The starting design is an 86-residue minibinder, mostly helical, that lays a short strand and two of its helices against a septum formation protein from Schaalia.

Target sequence: MNVTPHRKGVLPAAIRWAFAATSVALLLSSCSQSLILHLKEGQCVNLPAEASAATIDVLPCTSAHDAEIVGIEEITENALPPESTLEELAFTQCHAHFTRYIGVDANDSQLDAMWLLPTPASWKAGDRSIVCLAVVSDDSPLTASVKDTHY

Starting design: MKLWSPLDYFKSKKDEIKEILLVYEKNEKKLDKMKSKEEVKEFYKKKFGEDWEFAYEFYQTIEKAKRLSEKRYKELKKELKEDLGL

This is the structural model for those sequences.
Amino acid sequence: MNVTPHRKGVLPAAIRWAFAATSVALLLSSCSQSLILHLKEGQCVNLPAEASAATIDVLPCTSAHDAEIVGIEEITENALPPESTLEELAFTQCHAHFTRYIGVDANDSQLDAMWLLPTPASWKAGDRSIVCLAVVSDDSPLTASVKDTHY
Amino acid sequence: MKLWSPLDYFKSKKDEIKEILLVYEKNEKKLDKMKSKEEVKEFYKKKFGEDWEFAYEFYQTIEKAKRLSEKRYKELKKELKEDLGL
């Protein structure tokens, strides 16, 4: 998310040693990328613009973010299940994780349940997780953890 | 990984959802006047028998969209109808 074209428009394309200064500024944004294999309940994330991704941005829950991880469901089959099987499991399990984590059923919440499923590519790389997410129903950013909020 | 939503789950069950959507639309005003979740559940039990829970899950999803945004609700129904060939 870039709320403005730039954060005050002051982070121009920079040369290599201004690159170091720009890198320090970017580090101050408190954003880091994580491989999908390392995601955990309670992490706050920005979702990629692409429908699928190999990495995801993890950031402090106090920073503006797209989603919060409300649970991880492990897939125990040896082969990647069909998408319809994964969708059915994710729908059931992620709604259960959502309710436990937030304290209110998704159908009664200001938030929506969503989930990340393995792809053939990520499965080959070792991904065995259904990642259960909470997002705001109108795509507004979150600025705090939603755990136990009943939001 | 690939991002998915409850809408994608319902789209994956195309044959089941077509009838459920038509029943919902035909009865939308009646459903809007019901005063409790239990009254709505009884409607769906009578209409769908053993398959009532799936139909009720769909109802809850589309009703949440309707409560949050009229624009979102209309877009959701249009998208479902296009996927279902209606």
């Amino acid at each position: 998310m870039n709320v403005t074209p730039h954060r005050k428009g002051v982070l121009p394309a920079a040369i290599r040693w201004a690159f170091a200064a720009t890198s320090v500024a970017l580090l101050l944004s408190s954003c880091s990328q994580s491989l999908i294999l390392h995601l955990k309940e309670g992490q706050c994330v920005n979702l990629p613009a692409e429908a699928s991704a190999a990495t995801i941005d993890v950031l402090p829950c106090t920073s503006a973010h797209d989603a919060e991880i409300v649970g991880i469901e492990e897939i125990t089959e040896n082969a990647l299940p069909p998408e319809s099987t994964l969708e059915e499991l994710a729908f059931t399990q992620c709604h259960a994780h959502f309710t436990r984590y937030i304290g209110v059923d998704a159908n009664d919440s200001q938030l929506d349940a969503m989930w990340l499923l393995p792809t053939p590519a990520s499965w080959k790389a070792g991904d065995r997780s259904i990642v259960c997410l909470a997002v705001v129903s109108d795509d507004s950013p979150l600025t705090a953890s939603v755990k136990d909020t009943h939001y | 990984m690939k991002l998915w939503s409850p809408l994608d789950y319902f789209k994956s069950k195309k044959d089941e959802i077509k009838e459920i959507l038509l029943v919902y639309e035909k009865n939308e005003k009646k459903l809007d006047k019901m005063k409790s979740k239990e009254e709505v559940k009884e409607f769906y039990k009578k209409k769908f028998g053993e398959d009532w829970e799936f139909a009720y899950e769909f109802y809850q999803t589309i009703e949440k969209a309707k409560r949050l945004s009229e624009k979102r609700y209309k877009e959701l129904k249009k998208e479902l109808k296009e996927d279902l060939g209606l």

All structures and outcomes here come from computer predictions, not from measurements.

The binder's strand, residues 2 to 4, pairs backbone to backbone with target Trp115 and Leu117. The helix that follows sets Pro6, Tyr9 and Phe10 around target Phe91, while the fourth helix reaches the target loop around Asn107 with Gln60, Lys64 and Arg67. Each mutant is made from the best design so far, called the parent, and compared with it. Substitutions are always in the binder.

The first mutant combines Thr61Val and Arg67Tyr in the fourth helix. Thr61 grazes target Asn107, and Arg67 hydrogen bonds to that residue's backbone. One would expect this mutant to bind more weakly than the parent. Val61 keeps the glancing contact, but Tyr67 finds no lasting partner. The lost hydrogen bond is a likely cause, though the two substitutions are not tested apart.

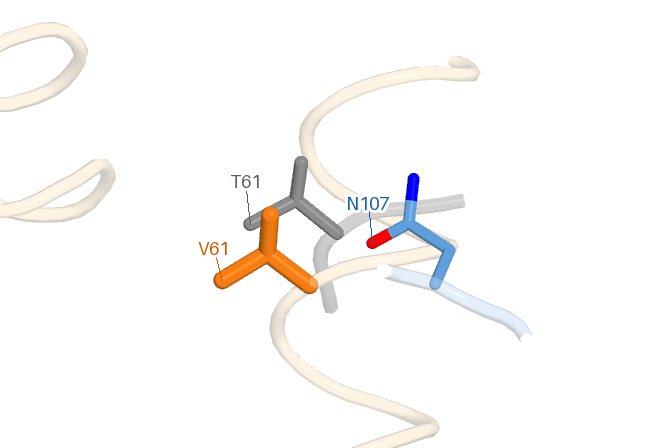
Thr61Val beside target Asn107, with the old side chain in gray, the new one in orange and target residues in blue. In every panel, a dashed line is a polar contact in that particular model; the text counts only contacts that most of the models share.

Leu3Ser changes the middle of the strand, where Leu3 rests against target Leu47, Met114 and Leu116 and makes a backbone hydrogen bond with target Ala51. The mutant is predicted to perform far worse than the parent. It cannot be placed reliably on the target, which suggests that a small polar side chain is a poor replacement for this hydrophobic anchor.

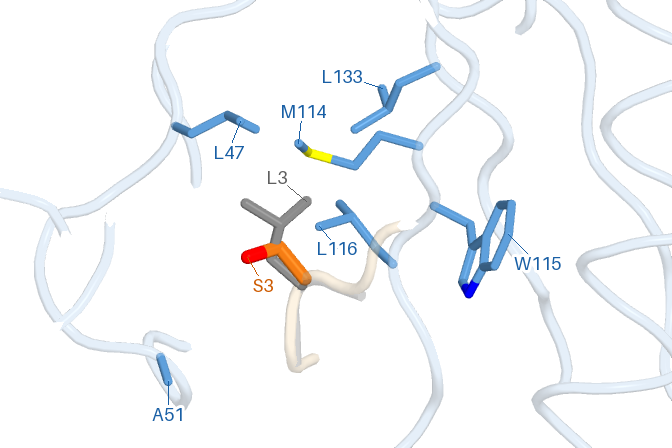
Leu3Ser among target Leu47, Ala51, Met114 and Leu116.

Next come Trp4Val and Arg72Lys together. On the strand, Trp4 lies against target Glu83, Glu87, Trp115 and Leu117, while Arg72, in the fifth helix, has no consistent contact. The mutant behaves as an improved binder in the prediction and becomes the parent. Val4 keeps the backbone pairing and still touches target Trp115 and Leu117, and Lys72 hydrogen bonds to the backbone of target Ser137. Binder Lys2 also gains a salt bridge to target Glu83, although binder Met1 loses some packing. The large ring seems dispensable, but either substitution could account for the gain.

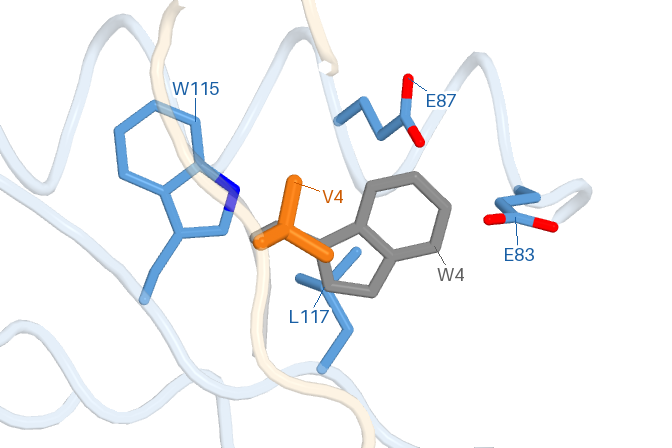
Trp4Val with target Glu83, Glu87, Trp115 and Leu117.

Lys64Ile and Leu68Gln both fall in the fourth helix. Lys64 hydrogen bonds to the backbone of target Ala106, Ser109 and Leu111 and forms a salt bridge with target Asp112, whereas Leu68 only brushes target Gln110 and Ser137. Mutant versus parent: the mutant is predicted to bind far more weakly. No dependable bound arrangement emerges. Isoleucine cannot supply lysine's polar contacts, a plausible explanation, though Gln68 may contribute.

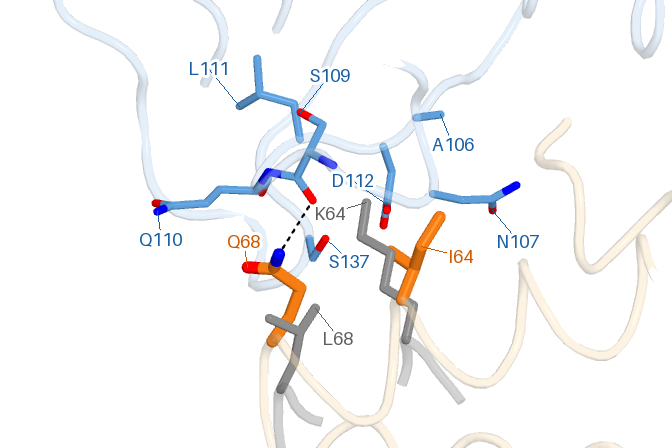
Lys64Ile and Leu68Gln with target Ala106, Ser109, Gln110, Leu111, Asp112 and Ser137.

Val4Lys returns to the strand, where Val4 touches target Trp115 and Leu117. One would expect this mutant to bind more tightly than the parent, and it is carried forward. Lys4 preserves those contacts and the backbone pairing while adding salt bridges to target Glu83 and Glu87. A polar partner probably suits this acidic patch better than valine does.

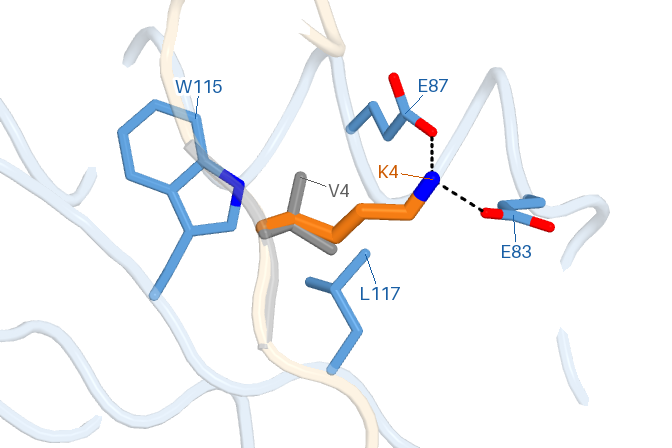
Val4Lys with target Glu83, Glu87, Trp115 and Leu117.

Lys4Pro replaces that same lysine, with its salt bridges and its backbone bond to target Trp115. In the prediction, the mutant performs far worse than the parent, and its position on the target is uncertain. Proline has no backbone NH to donate, so it likely disrupts the strand pairing.

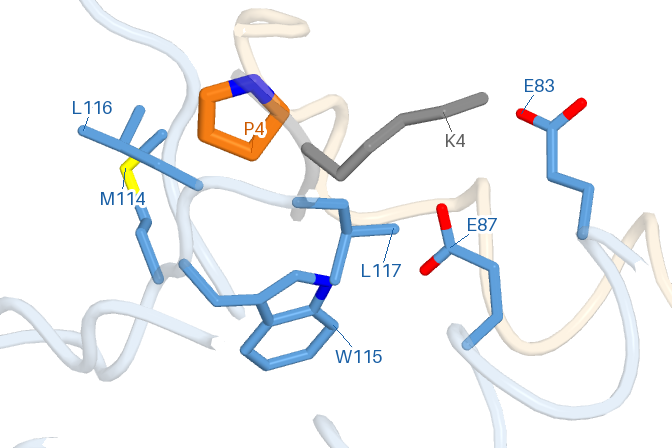
Lys4Pro beside target Glu83, Glu87 and Met114 through Leu117.

Leu3Phe puts an aromatic ring where leucine meets target Leu47, Met114 and Leu116. The mutant is modelled as a compromised binder relative to the parent. Phe3 reaches additional target residues, including Pro48, Ile56 and Leu133, but loses target Met114. Leucine's shape may simply fit better, since touching more residues need not mean packing well.

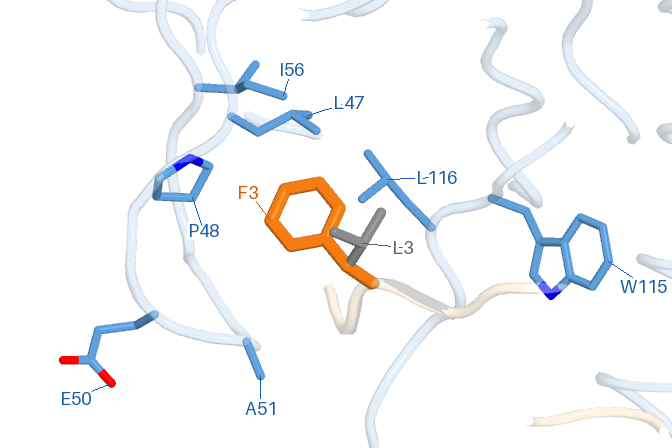
Leu3Phe among target Leu47, Pro48, Ala51, Ile56 and Leu116.

Asp8Val is paired with Lys64Tyr. Asp8, in the first helix, skims target Glu87, while Lys64 holds the target's loop backbone and Asp112. Set against the parent, the mutant has much weaker predicted binding. It settles into no trustworthy placement, so its new contacts are unknown. Losing the lysine's charged tip is again a suspect, but the valine cannot be cleared.

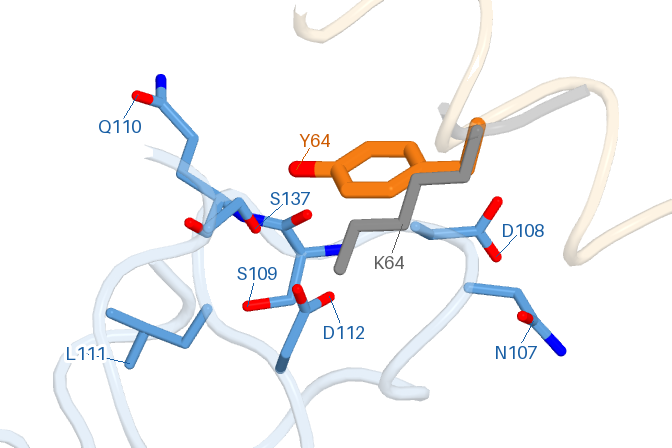
Lys64Tyr, laid onto the earlier design's pose, with target Asn107, Ser109, Leu111 and Asp112.

Phe10Tyr adds a hydroxyl to a first-helix ring that leans on target Phe91. One would expect the mutant to bind about as tightly as the parent, which stays in place. Tyr10 makes the same contact, suggesting that the ring does the work and the hydroxyl adds little.

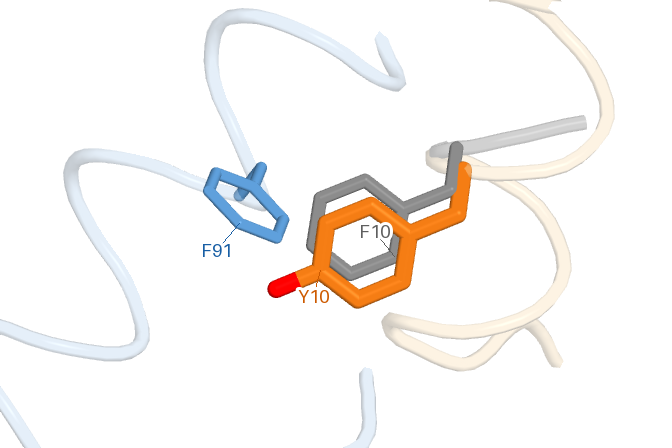
Phe10Tyr beside target Phe91.

Glu57Phe and Lys64Arg both alter the fourth helix. In this parent, Glu57 hydrogen bonds to target Asn107, and Lys64 engages the surrounding loop and target Asp112. The mutant is computed to perform far worse than the parent. Phe57 lies against target Phe91 and His95, while Arg64 keeps the salt bridge and trades a backbone bond to target Ala106 for one to target Gln110. These contacts do not explain so large a drop.

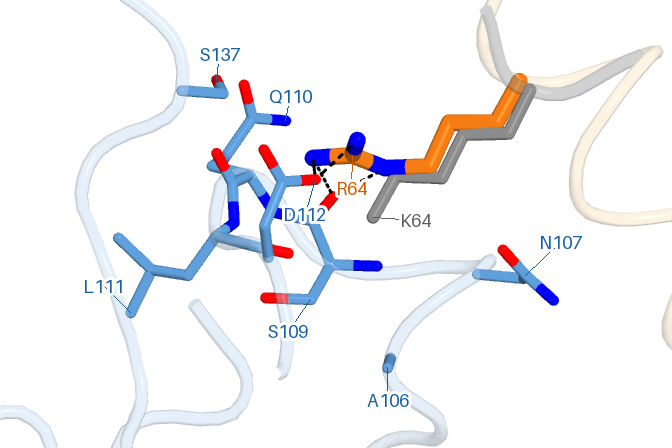
Lys64Arg with target Ala106, Asn107, Ser109, Gln110, Leu111 and Asp112.

Leu68Val shortens a fourth-helix side chain that only just reaches target Ser137. The mutant behaves as an improved binder in the prediction and takes over as parent. Val68 nestles against target Ser137 and Asp138, so the compact side chain may let this loop sit more snugly on the helix.

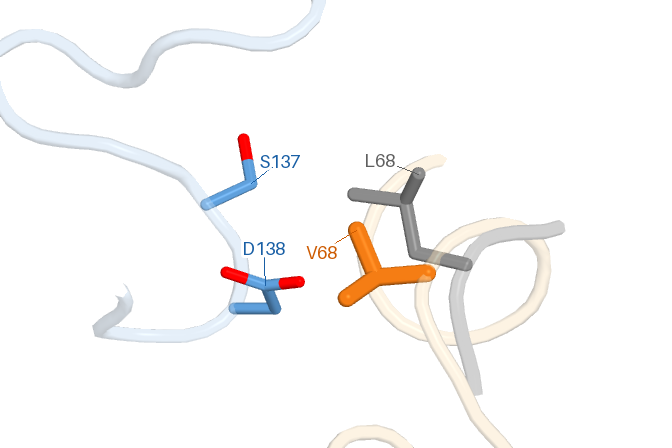
Leu68Val beside target Ser137 and Asp138.

Lys4Ser swaps out the strand lysine that bridges to target Glu83 and Glu87 and touches target Trp115 and Leu117. Mutant versus parent: the mutant is predicted to bind tighter, and the serine is kept. Ser4 maintains the backbone pairing and hydrogen bonds to target Glu87. Nearby, binder Ser12 now touches target Ser84, and binder Asp8 comes close to target Glu87. A short polar residue may allow a closer fit that is worth more than the salt bridges.

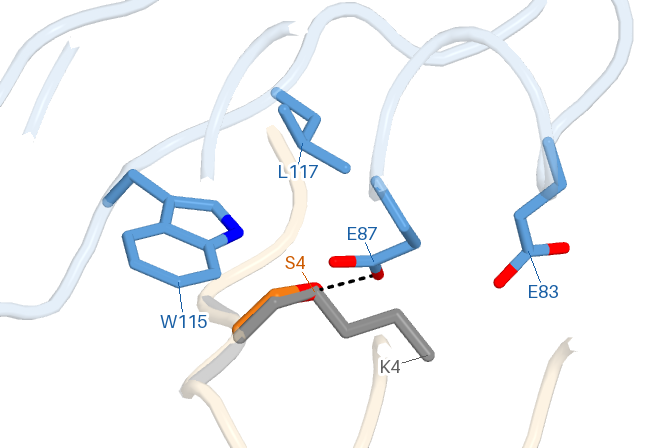
Lys4Ser with target Glu83, Glu87, Trp115 and Leu117.

Glu57Lys arrives together with Lys64Arg. Glu57 now rests on target Phe91, and Lys64 has added a hydrogen bond to target Ser137 to its earlier contacts. One would expect this mutant to bind far more weakly than the parent. Both new residues keep their predecessors' partners, so the contacts offer no explanation. Arginine's broader tip may fit poorly, but it is never tested alone.

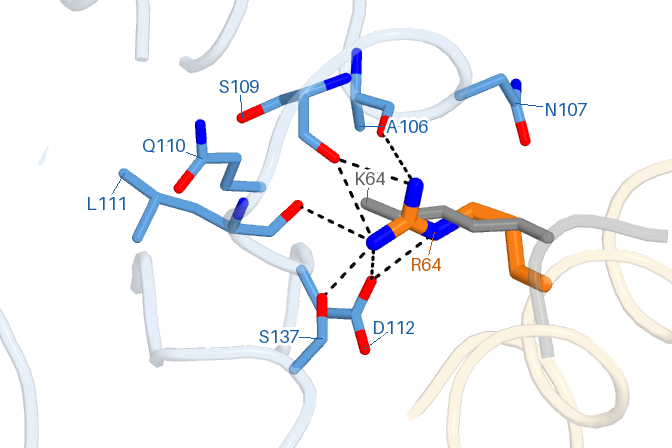
Lys64Arg with target Ala106, Ser109, Leu111, Asp112 and Ser137.

Asp8Phe replaces the first-helix aspartate that sits near the like charge of target Glu87. The mutant is predicted to perform worse than the parent. Phe8 makes only faint contact with that glutamate, and binder Ser4 shifts its packing from target Trp115 to Leu117. Any relief of repulsion may be outweighed by a large hydrophobic ring with little to rest on.

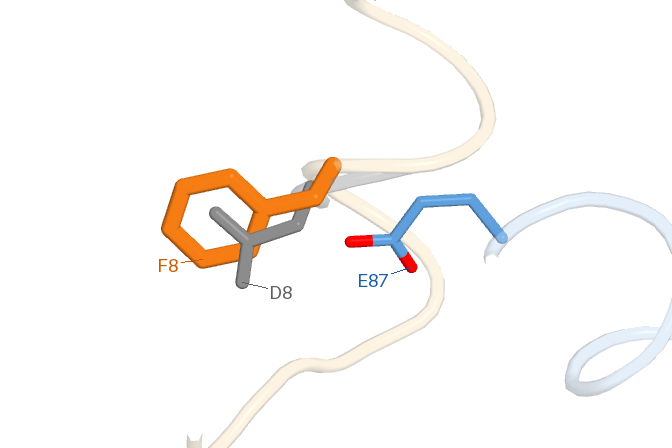
Asp8Phe beside target Glu87.

Glu57Thr changes just the fourth-helix residue lying against target Phe91. The mutant is modelled as roughly equivalent to the parent and is not carried forward. Thr57 keeps that contact, though binder Lys37 loses its salt bridge to target Asp108. A negative charge appears unnecessary at position 57.

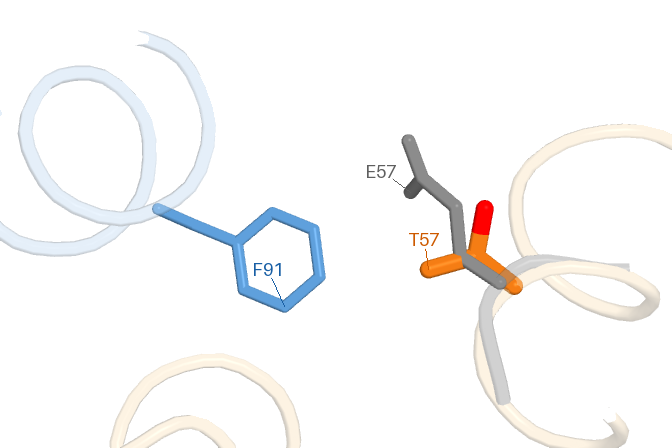
Glu57Thr beside target Phe91.

Lys2Val alters the start of the strand, where Lys2 forms salt bridges with target Glu83 and Glu87 and pairs with the backbone of target Leu117. Side by side, mutant and parent are predicted to bind about the same, so the parent stays. Val2 retains the pairing and touches target Ala51, Leu117 and Thr119. The new packing may offset the lost salt bridges.

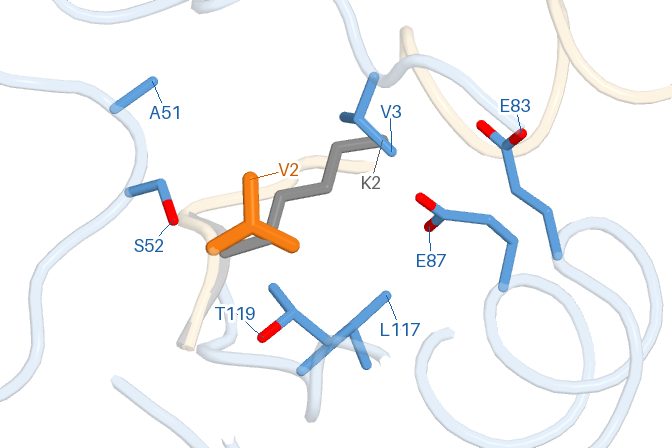
Lys2Val with target Ala51, Glu83, Glu87, Leu117 and Thr119.

Tyr9Val is combined with Lys64His. In the first helix, Tyr9 spans target Glu87, Glu88 and Phe91, while Lys64 bonds to the target's loop backbone, Asp112 and Ser137. One would expect much weaker binding than the parent's. Val9 no longer reaches target Glu88. His64 keeps the backbone bonds, but loses target Ser137 and meets target Asp112 with a hydrogen bond in place of the salt bridge. Either substitution, or both, could be responsible.

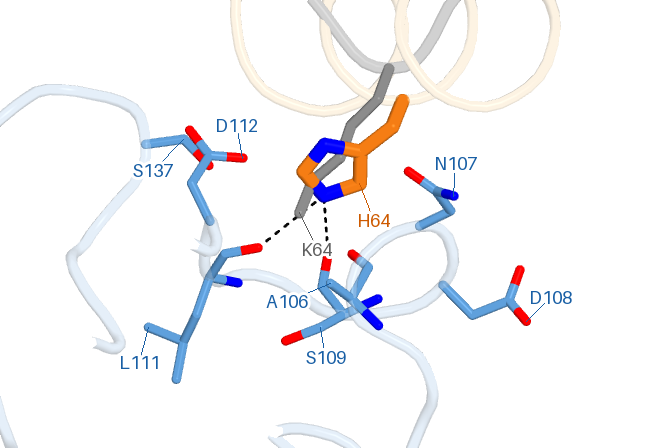
Lys64His with target Ala106, Ser109, Leu111, Asp112 and Ser137.

Tyr9Glu changes only the tyrosine lying across target Glu87, Glu88 and Phe91. The mutant is computed to perform far worse than the parent. Glu9 touches the same residues, but it probably suffers from placing a negative charge beside the target's glutamates and from offering no ring to target Phe91.

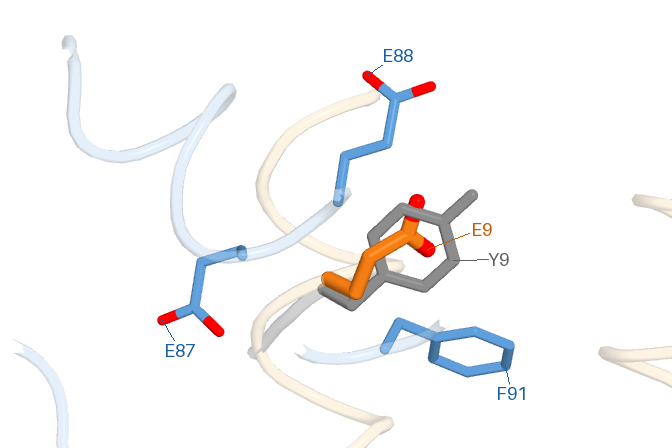
Tyr9Glu with target Glu87, Glu88 and Phe91.

The best design overall carries Trp4Ser, Leu68Val and Arg72Lys. Its interface is modelled with confidence, and it is predicted to bind far better than the starting design.

Final design: MKLSSPLDYFKSKKDEIKEILLVYEKNEKKLDKMKSKEEVKEFYKKKFGEDWEFAYEFYQTIEKAKRVSEKKYKELKKELKEDLGL

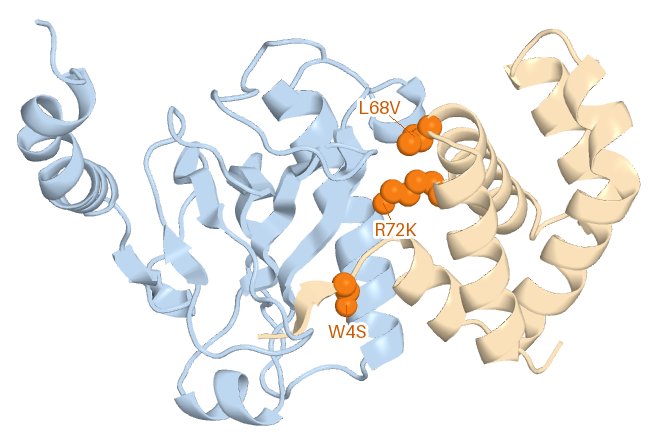
The final complex, with the target in pale blue, the binder in pale orange and the side chains that differ from the start as orange spheres.

Against this target, the predictions favor a binder strand paired with target Trp115 and Leu117. Position 3 does best with leucine in the hydrophobic patch, ahead of phenylalanine and far ahead of serine. Position 4 does best with a small polar serine that bonds to target Glu87, and proline should be avoided there. In the first helix, the predictions favor keeping aromatic rings at positions 9 and 10 against target Phe91, while avoiding an acid at 9 or phenylalanine at 8.

In the fourth helix, they favor lysine at position 64, its charged tip meeting the target's loop backbone and Asp112. Every mutant that replaces it fares far worse, though each also carries another substitution. A compact valine is preferred at 68, and Arg67 and Lys72 are worth retaining on the weaker evidence of paired changes. There is more freedom at binder positions 2, 10 and 57, where valine, tyrosine and threonine, respectively, leave predicted binding about the same.